The target was dual specificity protein phosphatase 23.

Target sequence: MLYETTHTKNHFFSISEYSTPPYNFSWIVEGCLAGMACPSNTSEIRYLVENGIGHLVTLSKDRIPPMDDDSIRNHIKWTVIPVVEFEPPTLDDMKKFIAICKEHQGKSAVGVHCRMGRGRTGVMLACYLVRFHGLSPDKAITEVRLKRPGSIETYQQEVAVKTYHDFLRSTAYKTDS

Starting minibinder sequence: SRERLEQLGELMAMVTDDFKRIMKYFRRQHRKQRAKAGGEGQRAVDALFRALVRADRAAYLTSLAQLTAAREEVLQ

Co-folded model of the target and the binder:
């Protein structure tokens, strides 16, 4: 089963327009943060909007969702933080992603994707849990992998989560916004 | 329903291609890290990559099984 479809009313789309989740879509934190494979069509973007995702973060440069359609683009923010396939995000990449998540707390959810929603995506999901749920890197990685099998594909990607955690611990002030 | 079968076929191909790409990447990285490790460090590198391959293969097989089941459901 690829996904469970729920039809929820959305003020921006008519009932005659259907939506489907992107492949590998799931919430790591219900209503707050989701991971997925790269959305492949506008029906998948409509699903994100209908399910309360106000900001989509793209980690792949060569797998770009169809965000050029004005009918959906005006309902969701879009940021690209390019990360090379199989490589870890940089510390600055992780800080930028977390800043986006903080901006949306209490307002809307954030979605993050790469090609398949596993490696690069998994690192960002784990960083969220480290930052906002206070988890250690190991516990965050374990939780992401339990909820999203195959997440965090390389050792260097695991190290990135630890690097982000060490950054937080080394900081004498709270500057995340 | 014909469109759904085509979509599932494309997803199965994409999942398989992704699996092939990451296995090739793991093989290259395994060789690199093994060469940098000395003596007993090579055992740790080998164990690391066995675990990575095992986890990714399990995720691939799970994904493929789910897509296969969805395709069979449409064919009914």
């Amino acid at each position: 089963m690829l996904y469970e479809t729920t039809h929820t009313k959305n003020h921006f789309f008519s009932i005659s327009e259907y939506s489907t989740p992107p492949y590998n879509f799931s919430w790591i934190v219900e209503g707050c943060l989701a991971g997925m494979a790269c959305p492949s069509n506008t029906s998948e973007i409509r699903y994100l909007v209908e399910n309360g995702i106000g900001h989509l973060v793209t980690l792949s440069k060569d797998r770009i969702p169809p965000m050029d359609d004005d009918s959906i683009r005006n309902h969701i923010k879009w940021t690209v933080i390019p990360v090379v396939e199989f490589e870890p995000p940089t510390l600055d990449d992780m800080k930028k992603f977390i800043a986006i998540c903080k901006e949306h707390q209490g307002k809307s959810a954030v979605g993050v994707h790469c090609r398949m929603g596993r490696g690069r995506t998994g690192v960002m999901l784990a960083c969220y849990l480290v930052r906002f749920h206070g988890l250690s890197p190991d516990k965050a990685i374990t939780e992401v992998r339990l909820k999203r099998p195959g997440s965090i594909e390389t050792y260097q990607q695991e190290v990135a989560v630890k690097t982000y955690h060490d950054f937080l611990r080394s900081t004498a002030y709270k500057t995340d916004s | 329903s014909r469109e759904r079968l085509e979509q599932l076929g494309e997803l199965m191909a994409m999942v398989t291609d992704d699996f092939k790409r990451i296995m090739k990447y793991f093989r290259r990285q395994h060789r690199k890290q093994r060469a940098k490790a000395g003596g007993e460090g090579q055992r740790a590198v080998d164990a690391l990559f066995r675990a990575l391959v095992r986890a990714d293969r399990a995720a691939y097989l799970t994904s493929l099984a789910q897509l296969t089941a969805a395709r069979e459901e449409v064919l009914q």

All structures and effects on binding described here are computed estimates, presumably reasonable but not measured.

In the first round, the binder received the swap D18G, and its predicted affinity for the target fell sharply. D18, on the binder's first helix, had formed a salt bridge with target R118 and rested against M116, although it also lay near the target's acidic E85 and E153. With glycine, the binder could not be placed with confidence. Removing the side chain and loosening the helix may both have contributed. The starting design remained the reference, the best design so far and the basis for the next swap.

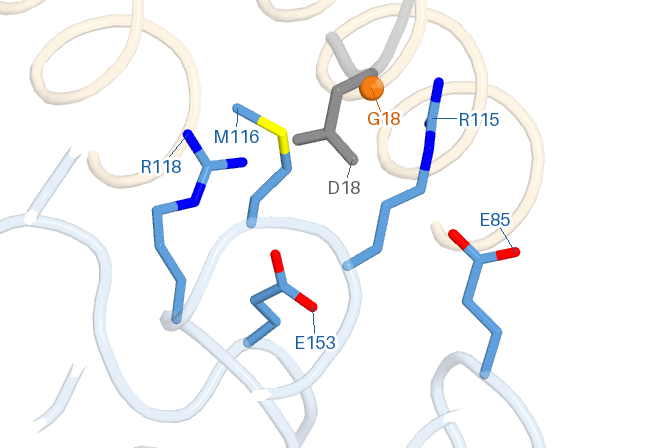
D18G laid onto the earlier pose, with the old side chain in gray, the new residue in orange and target E85, R115, M116, R118 and E153 in blue. In every panel, a dashed line is a polar contact in that particular model; the text counts only contacts that most of the models share.

L11Q, also on the first helix, was likely an improvement and became the reference. Glutamine lay against target Y23 as leucine had, but the binder shifted: its E3, Q7 and R21 gained packing against target Y18, T20 and R115, respectively, while its I22 left target E153. The benefit may have come from this repositioning, with a polar side chain better suited to the surroundings of Y23.

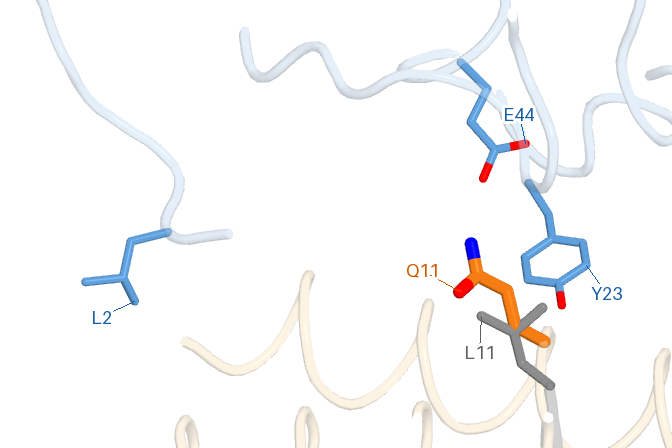
L11Q beside target L2, Y23 and E44.

Relative to the new reference, Q11M greatly weakened the predicted association. Where glutamine had met target Y23, methionine left the binder without a reliable pose. This was consistent with a preference for polarity at position 11, though the contacts did not explain why methionine lost a pose that leucine had supported.

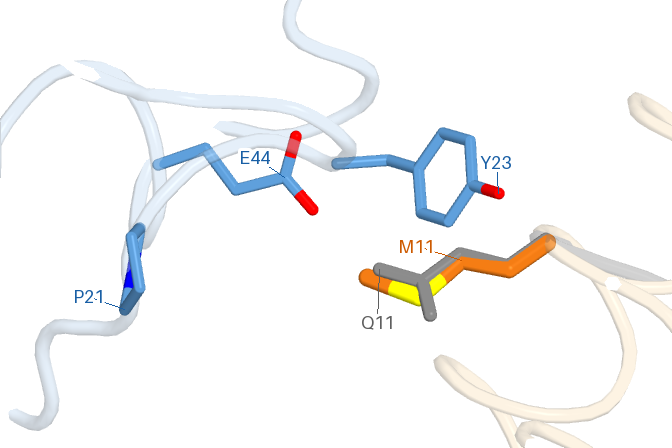
Q11M with target P21, Y23 and E44.

The binder with L67I, on the second helix, was predicted to be a weaker hit than the reference. Isoleucine still touched target Y23, but the packing that binder E3, Q7 and R21 had acquired with L11Q disappeared. Branching closer to the backbone may have changed how the helix sat on the aromatic ring, with consequences farther along the interface.

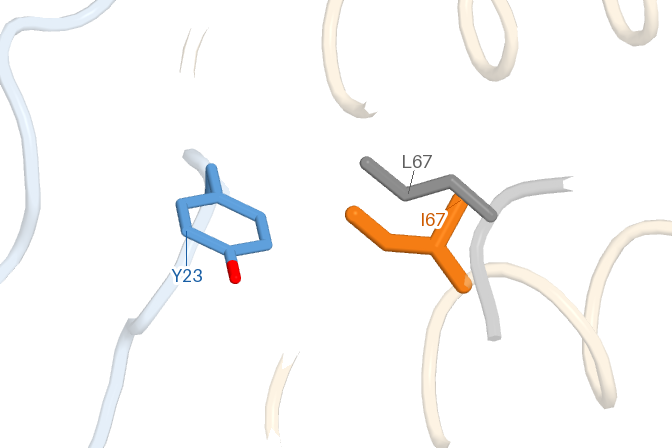
L67I next to target Y23.

The E3W variant's computed affinity was about the same as that of the reference. Near the binder's amino terminus, glutamate and tryptophan both lay against target Y18. Such indifference to size and charge suggested a peripheral contact, and E3 was retained.

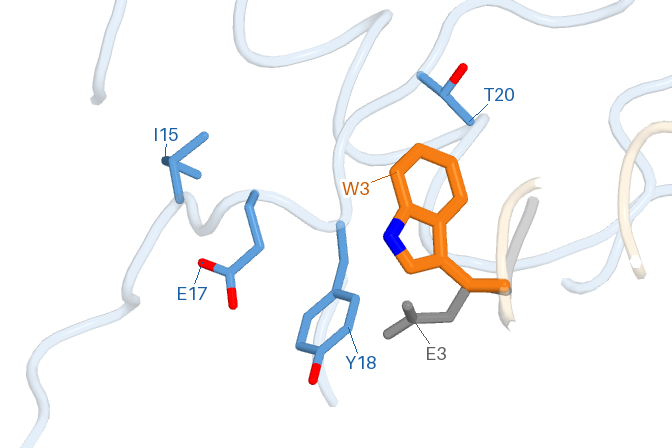
E3W among target I15, E17, Y18 and T20.

Y25F, farther along the first helix, was likely a wash. Phenylalanine covered target F86 and T154 just as tyrosine had, so the ring appeared to supply the contact with little help from the hydroxyl. The reference kept Y25.

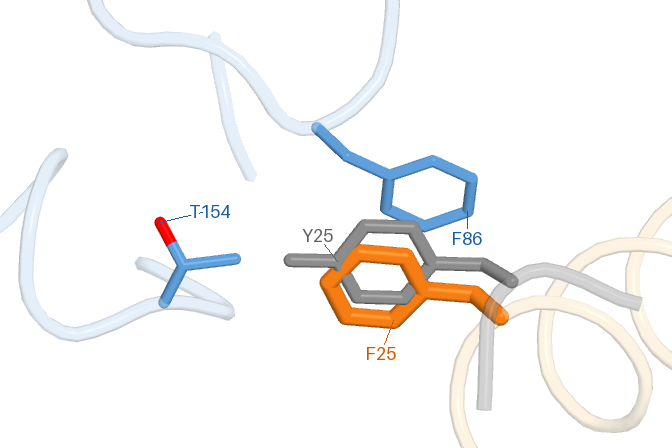
Y25F with target F86 and T154.

Compared with the reference, I22Q+Y25L severely weakened the modelled association. Both original binder residues had leaned on target F86, with Y25 also reaching T154, and the variant had no dependable placement. Making one side chain polar and the other smaller and nonaromatic plausibly broke up the hydrophobic cover over F86, although the two effects could not be separated.

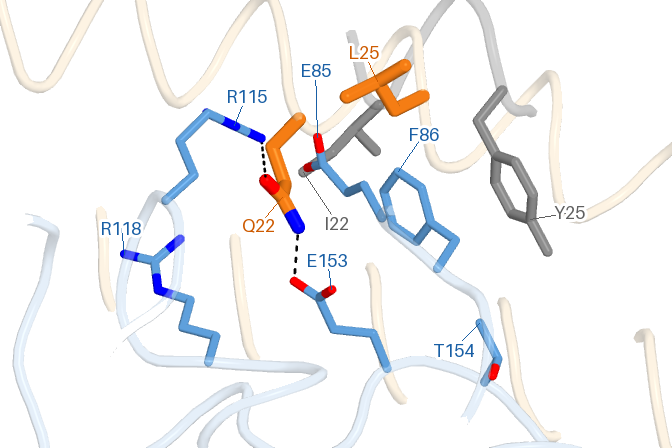
I22Q+Y25L with target E85, F86, R115, R118, E153 and T154.

With E10R+R21P, the binder was expected to be a far weaker hit than the reference. Its E10 had made a hydrogen bond to target S40, and its R21 had formed salt bridges with target D62 and E85 while lying along R115. No convincing pose survived the swaps. Proline was the more obvious suspect, since it both removed a charge and could disrupt the middle of the first helix, but E10R was not tested alone.

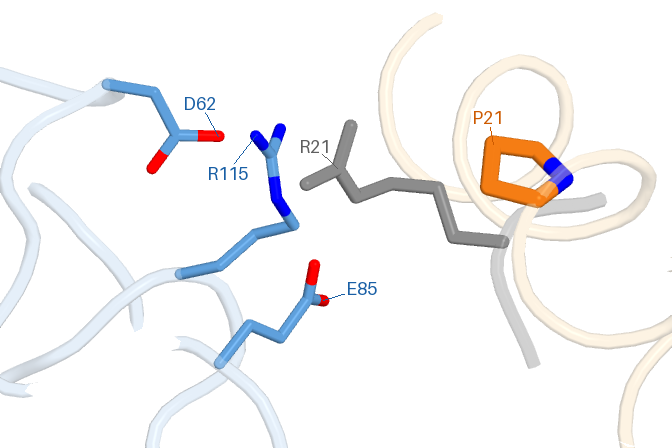
R21P laid onto the earlier pose, with target D62, E85 and R115.

The F26R variant's predicted affinity increased greatly, and it became the reference, carrying L11Q with it. Phenylalanine at this first-helix position had made no lasting contact with the target, whereas arginine donated a hydrogen bond to the backbone of target E153. Binder I22 also regained its contact with E153, while Q7 lost its packing against target T20. A long, positively charged side chain probably suited this spot because it could reach a backbone carbonyl in an acidic neighborhood.

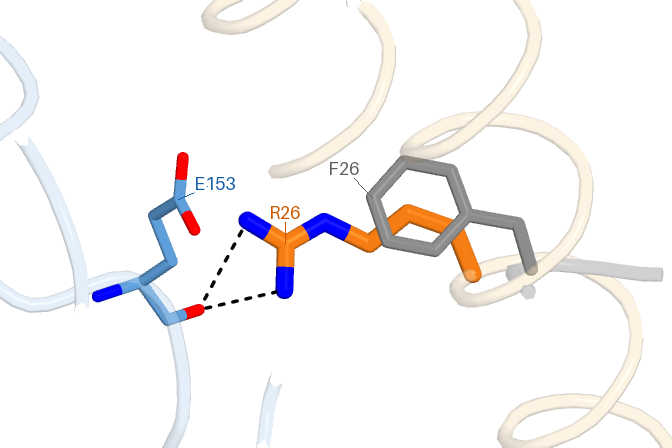
F26R beside target E153.

Q7H+R21G was likely a major setback. Histidine preserved the hydrogen bond from binder position 7 to target E44. Glycine, however, only grazed target F86, where R21 had lain against E85, F86 and R115 and paired its charge with E85. Binder I22 lost touch with target E153, and a new salt bridge from binder D18 to target R115 did not make up the difference. The contacts pointed to R21G, though the paired swap could not prove it responsible.

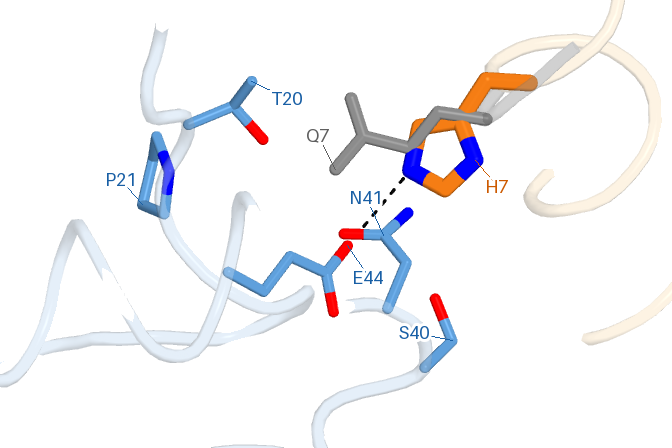
Q7H with target T20, P21, S40, N41 and E44.

Relative to the reference, E10F left the predicted association essentially unaltered. Binder E10 by now only brushed target S40, and phenylalanine made fuller contact with it. A small polar serine presumably offered an aromatic ring little to gain, and the swap was not kept.

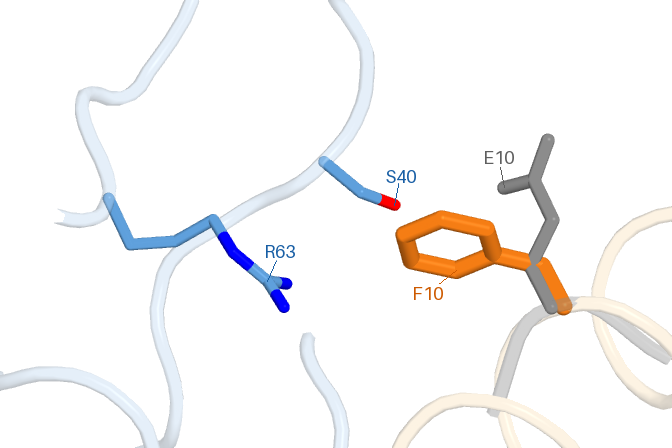
E10F near target S40 and R63.

The binder with Q11D was modelled as a hit comparable to the reference. Aspartate stayed against target Y23, and binder Q7 added hydrogen bonds to target S40 and N41 without evident benefit. Q11 was retained, but the result supported the inference that this position preferred a polar side chain, neutral or acidic, to leucine or methionine.

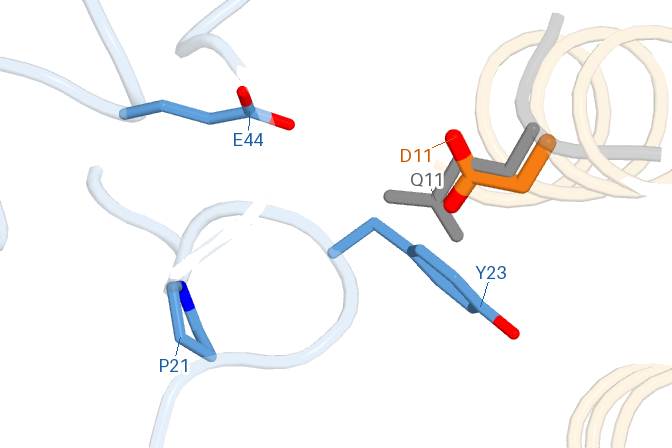
Q11D with target P21, Y23 and E44.

The R21W variant's computed affinity dropped steeply. Tryptophan kept the contact with target F86 but gave up the salt bridge to E85 and the packing against E85 and R115, and binder I22 again left target E153. The loss came even though binder D18 moved clear of the target's nearby acids and paired with R115. This single swap isolated position 21 and suggested that bulk could not replace arginine's charge and flexible reach.

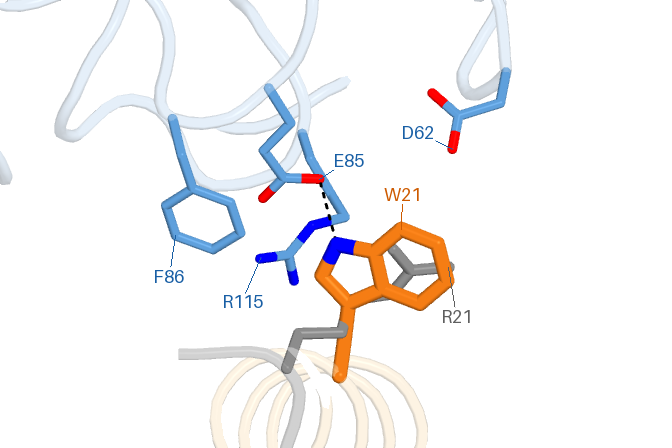
R21W among target D62, E85, F86 and R115.

I22R+Y25V was likely a large step backward. Arginine at binder position 22 still touched target F86 and formed a salt bridge with E153, but it also brought positive charge close to target R118. Valine reached F86 but not T154. Binder R26 lost its hydrogen bond to the E153 backbone, and new contacts from binder Q7 to target T20 and P21 did not compensate. Charge repulsion, the missing ring and the broken hydrogen bond could each have played a part.

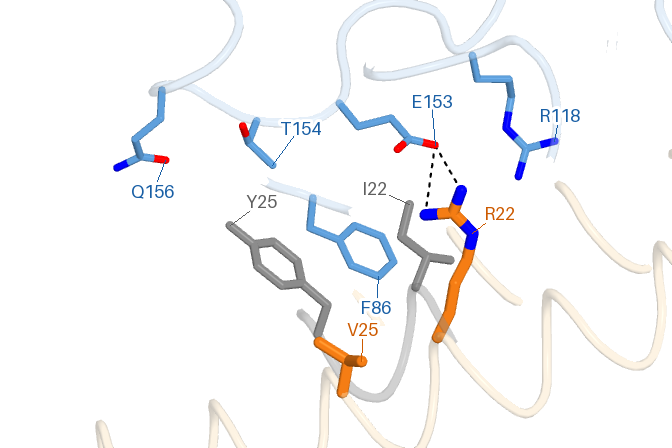
I22R+Y25V with target F86, R118, E153, T154 and Q156.

Against the same reference, D18I+R21Y greatly weakened the predicted association. The swaps removed the complementary charges through which binder D18 had paired with target R118 and binder R21 with target E85, and the pose became uncertain. Given the result with R21W, the loss of arginine might have been enough, so little could be concluded about isoleucine at position 18.

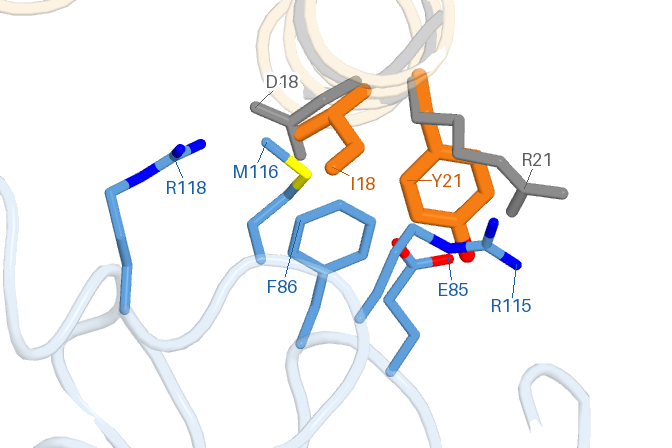
D18I+R21Y laid onto the earlier pose, with target E85, F86, R115, M116 and R118.

The binder carrying I22W was predicted to be about as good a hit as the reference. Tryptophan lay against target F86 and E153, as isoleucine had. Elsewhere in the binder, D18 moved away from the target's acids and Q7 engaged target T20, but Y25 lost target T154. Position 22 thus seemed to accept a larger hydrophobic group, perhaps with gains and losses cancelling. I22 stayed.

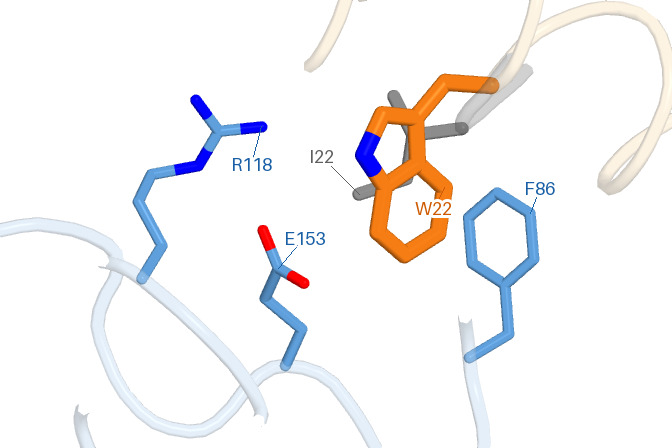
I22W beside target F86, R118 and E153.

The D18Y+A59L variant's predicted affinity increased, making it the reference. Tyrosine at binder position 18 gave up the salt bridge to target R118 but removed a negative charge from beside E85 and E153. It nestled against target F86, M116, R118 and E153 and made a hydrogen bond to E153. On the second helix, where A59 had made no persistent contact, leucine reached target R118 and P149, and binder S63 gained a hydrogen bond to R118. Both swaps added packing, so either could have supplied the benefit.

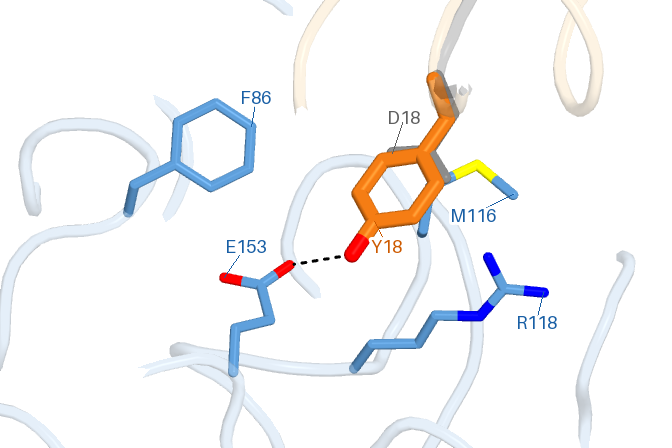
D18Y with target F86, M116, R118 and E153.

Y18D+K36A was likely neutral and was not adopted. Aspartate recovered its salt bridge with target R118, along with its proximity to E85 and E153, while binder R21 lost contact with target F86 and binder S63 lost its bond to R118. Position 36 on the first helix had no lasting target contact as either lysine or alanine. Because L59 remained and the design held its standing, A59L was the more probable source of the preceding gain, provided K36A had no hidden effect.

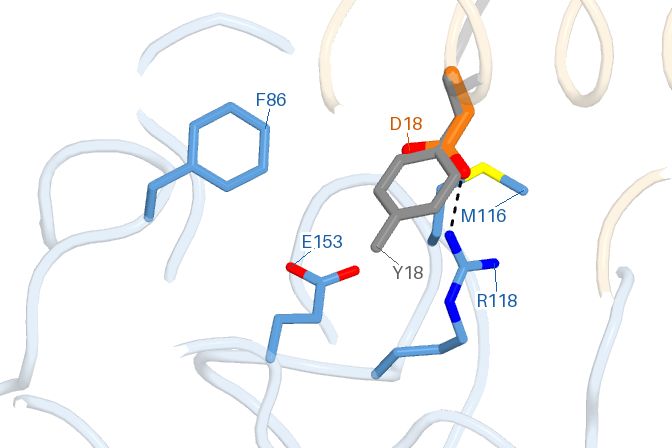
Binder Y18D with target F86, M116, R118 and E153.

The best design overall carried L11Q+D18Y+F26R+A59L and was predicted to bind far better than the starting design, with a confidently modelled interface.

Final sequence: SRERLEQLGEQMAMVTDYFKRIMKYRRRQHRKQRAKAGGEGQRAVDALFRALVRADRALYLTSLAQLTAAREEVLQ

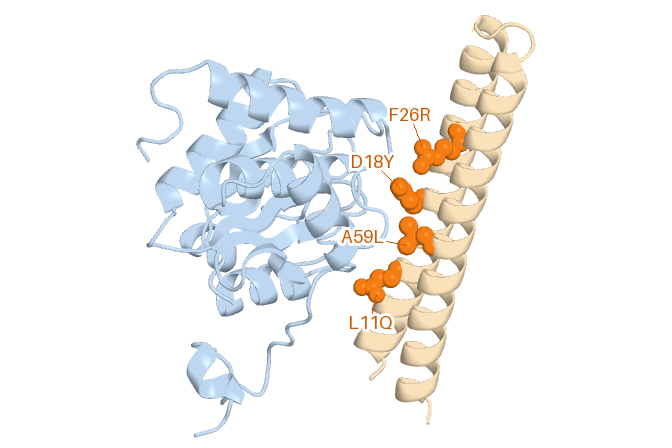
The whole final complex, with the target in pale blue, the binder in pale orange and the side chains that differ from the start as orange spheres.

Taken together, the predictions favored a binder whose first helix combined charge pairing with hydrophobic cover around target E85, F86, R118 and E153. They favored arginine at binder position 21, to pair with target E85, and at 26, to reach the E153 backbone. Over target F86, they favored a hydrophobic residue at 22, either isoleucine or tryptophan, and an aromatic ring at 25, either tyrosine or phenylalanine. Position 18 appeared to need a side chain that engaged target M116 and R118, with aspartate and tyrosine serving about equally once leucine at 59 lay against target R118 and P149. Around target Y23, the preference was for glutamine or aspartate at binder position 11 and leucine over isoleucine at 67, whereas aromatic residues at 3 and 10 brought no advantage. The predictions argued against glycine at 18, methionine at 11, replacing R21, and combining a polar or charged residue at 22 with the loss of the ring at 25.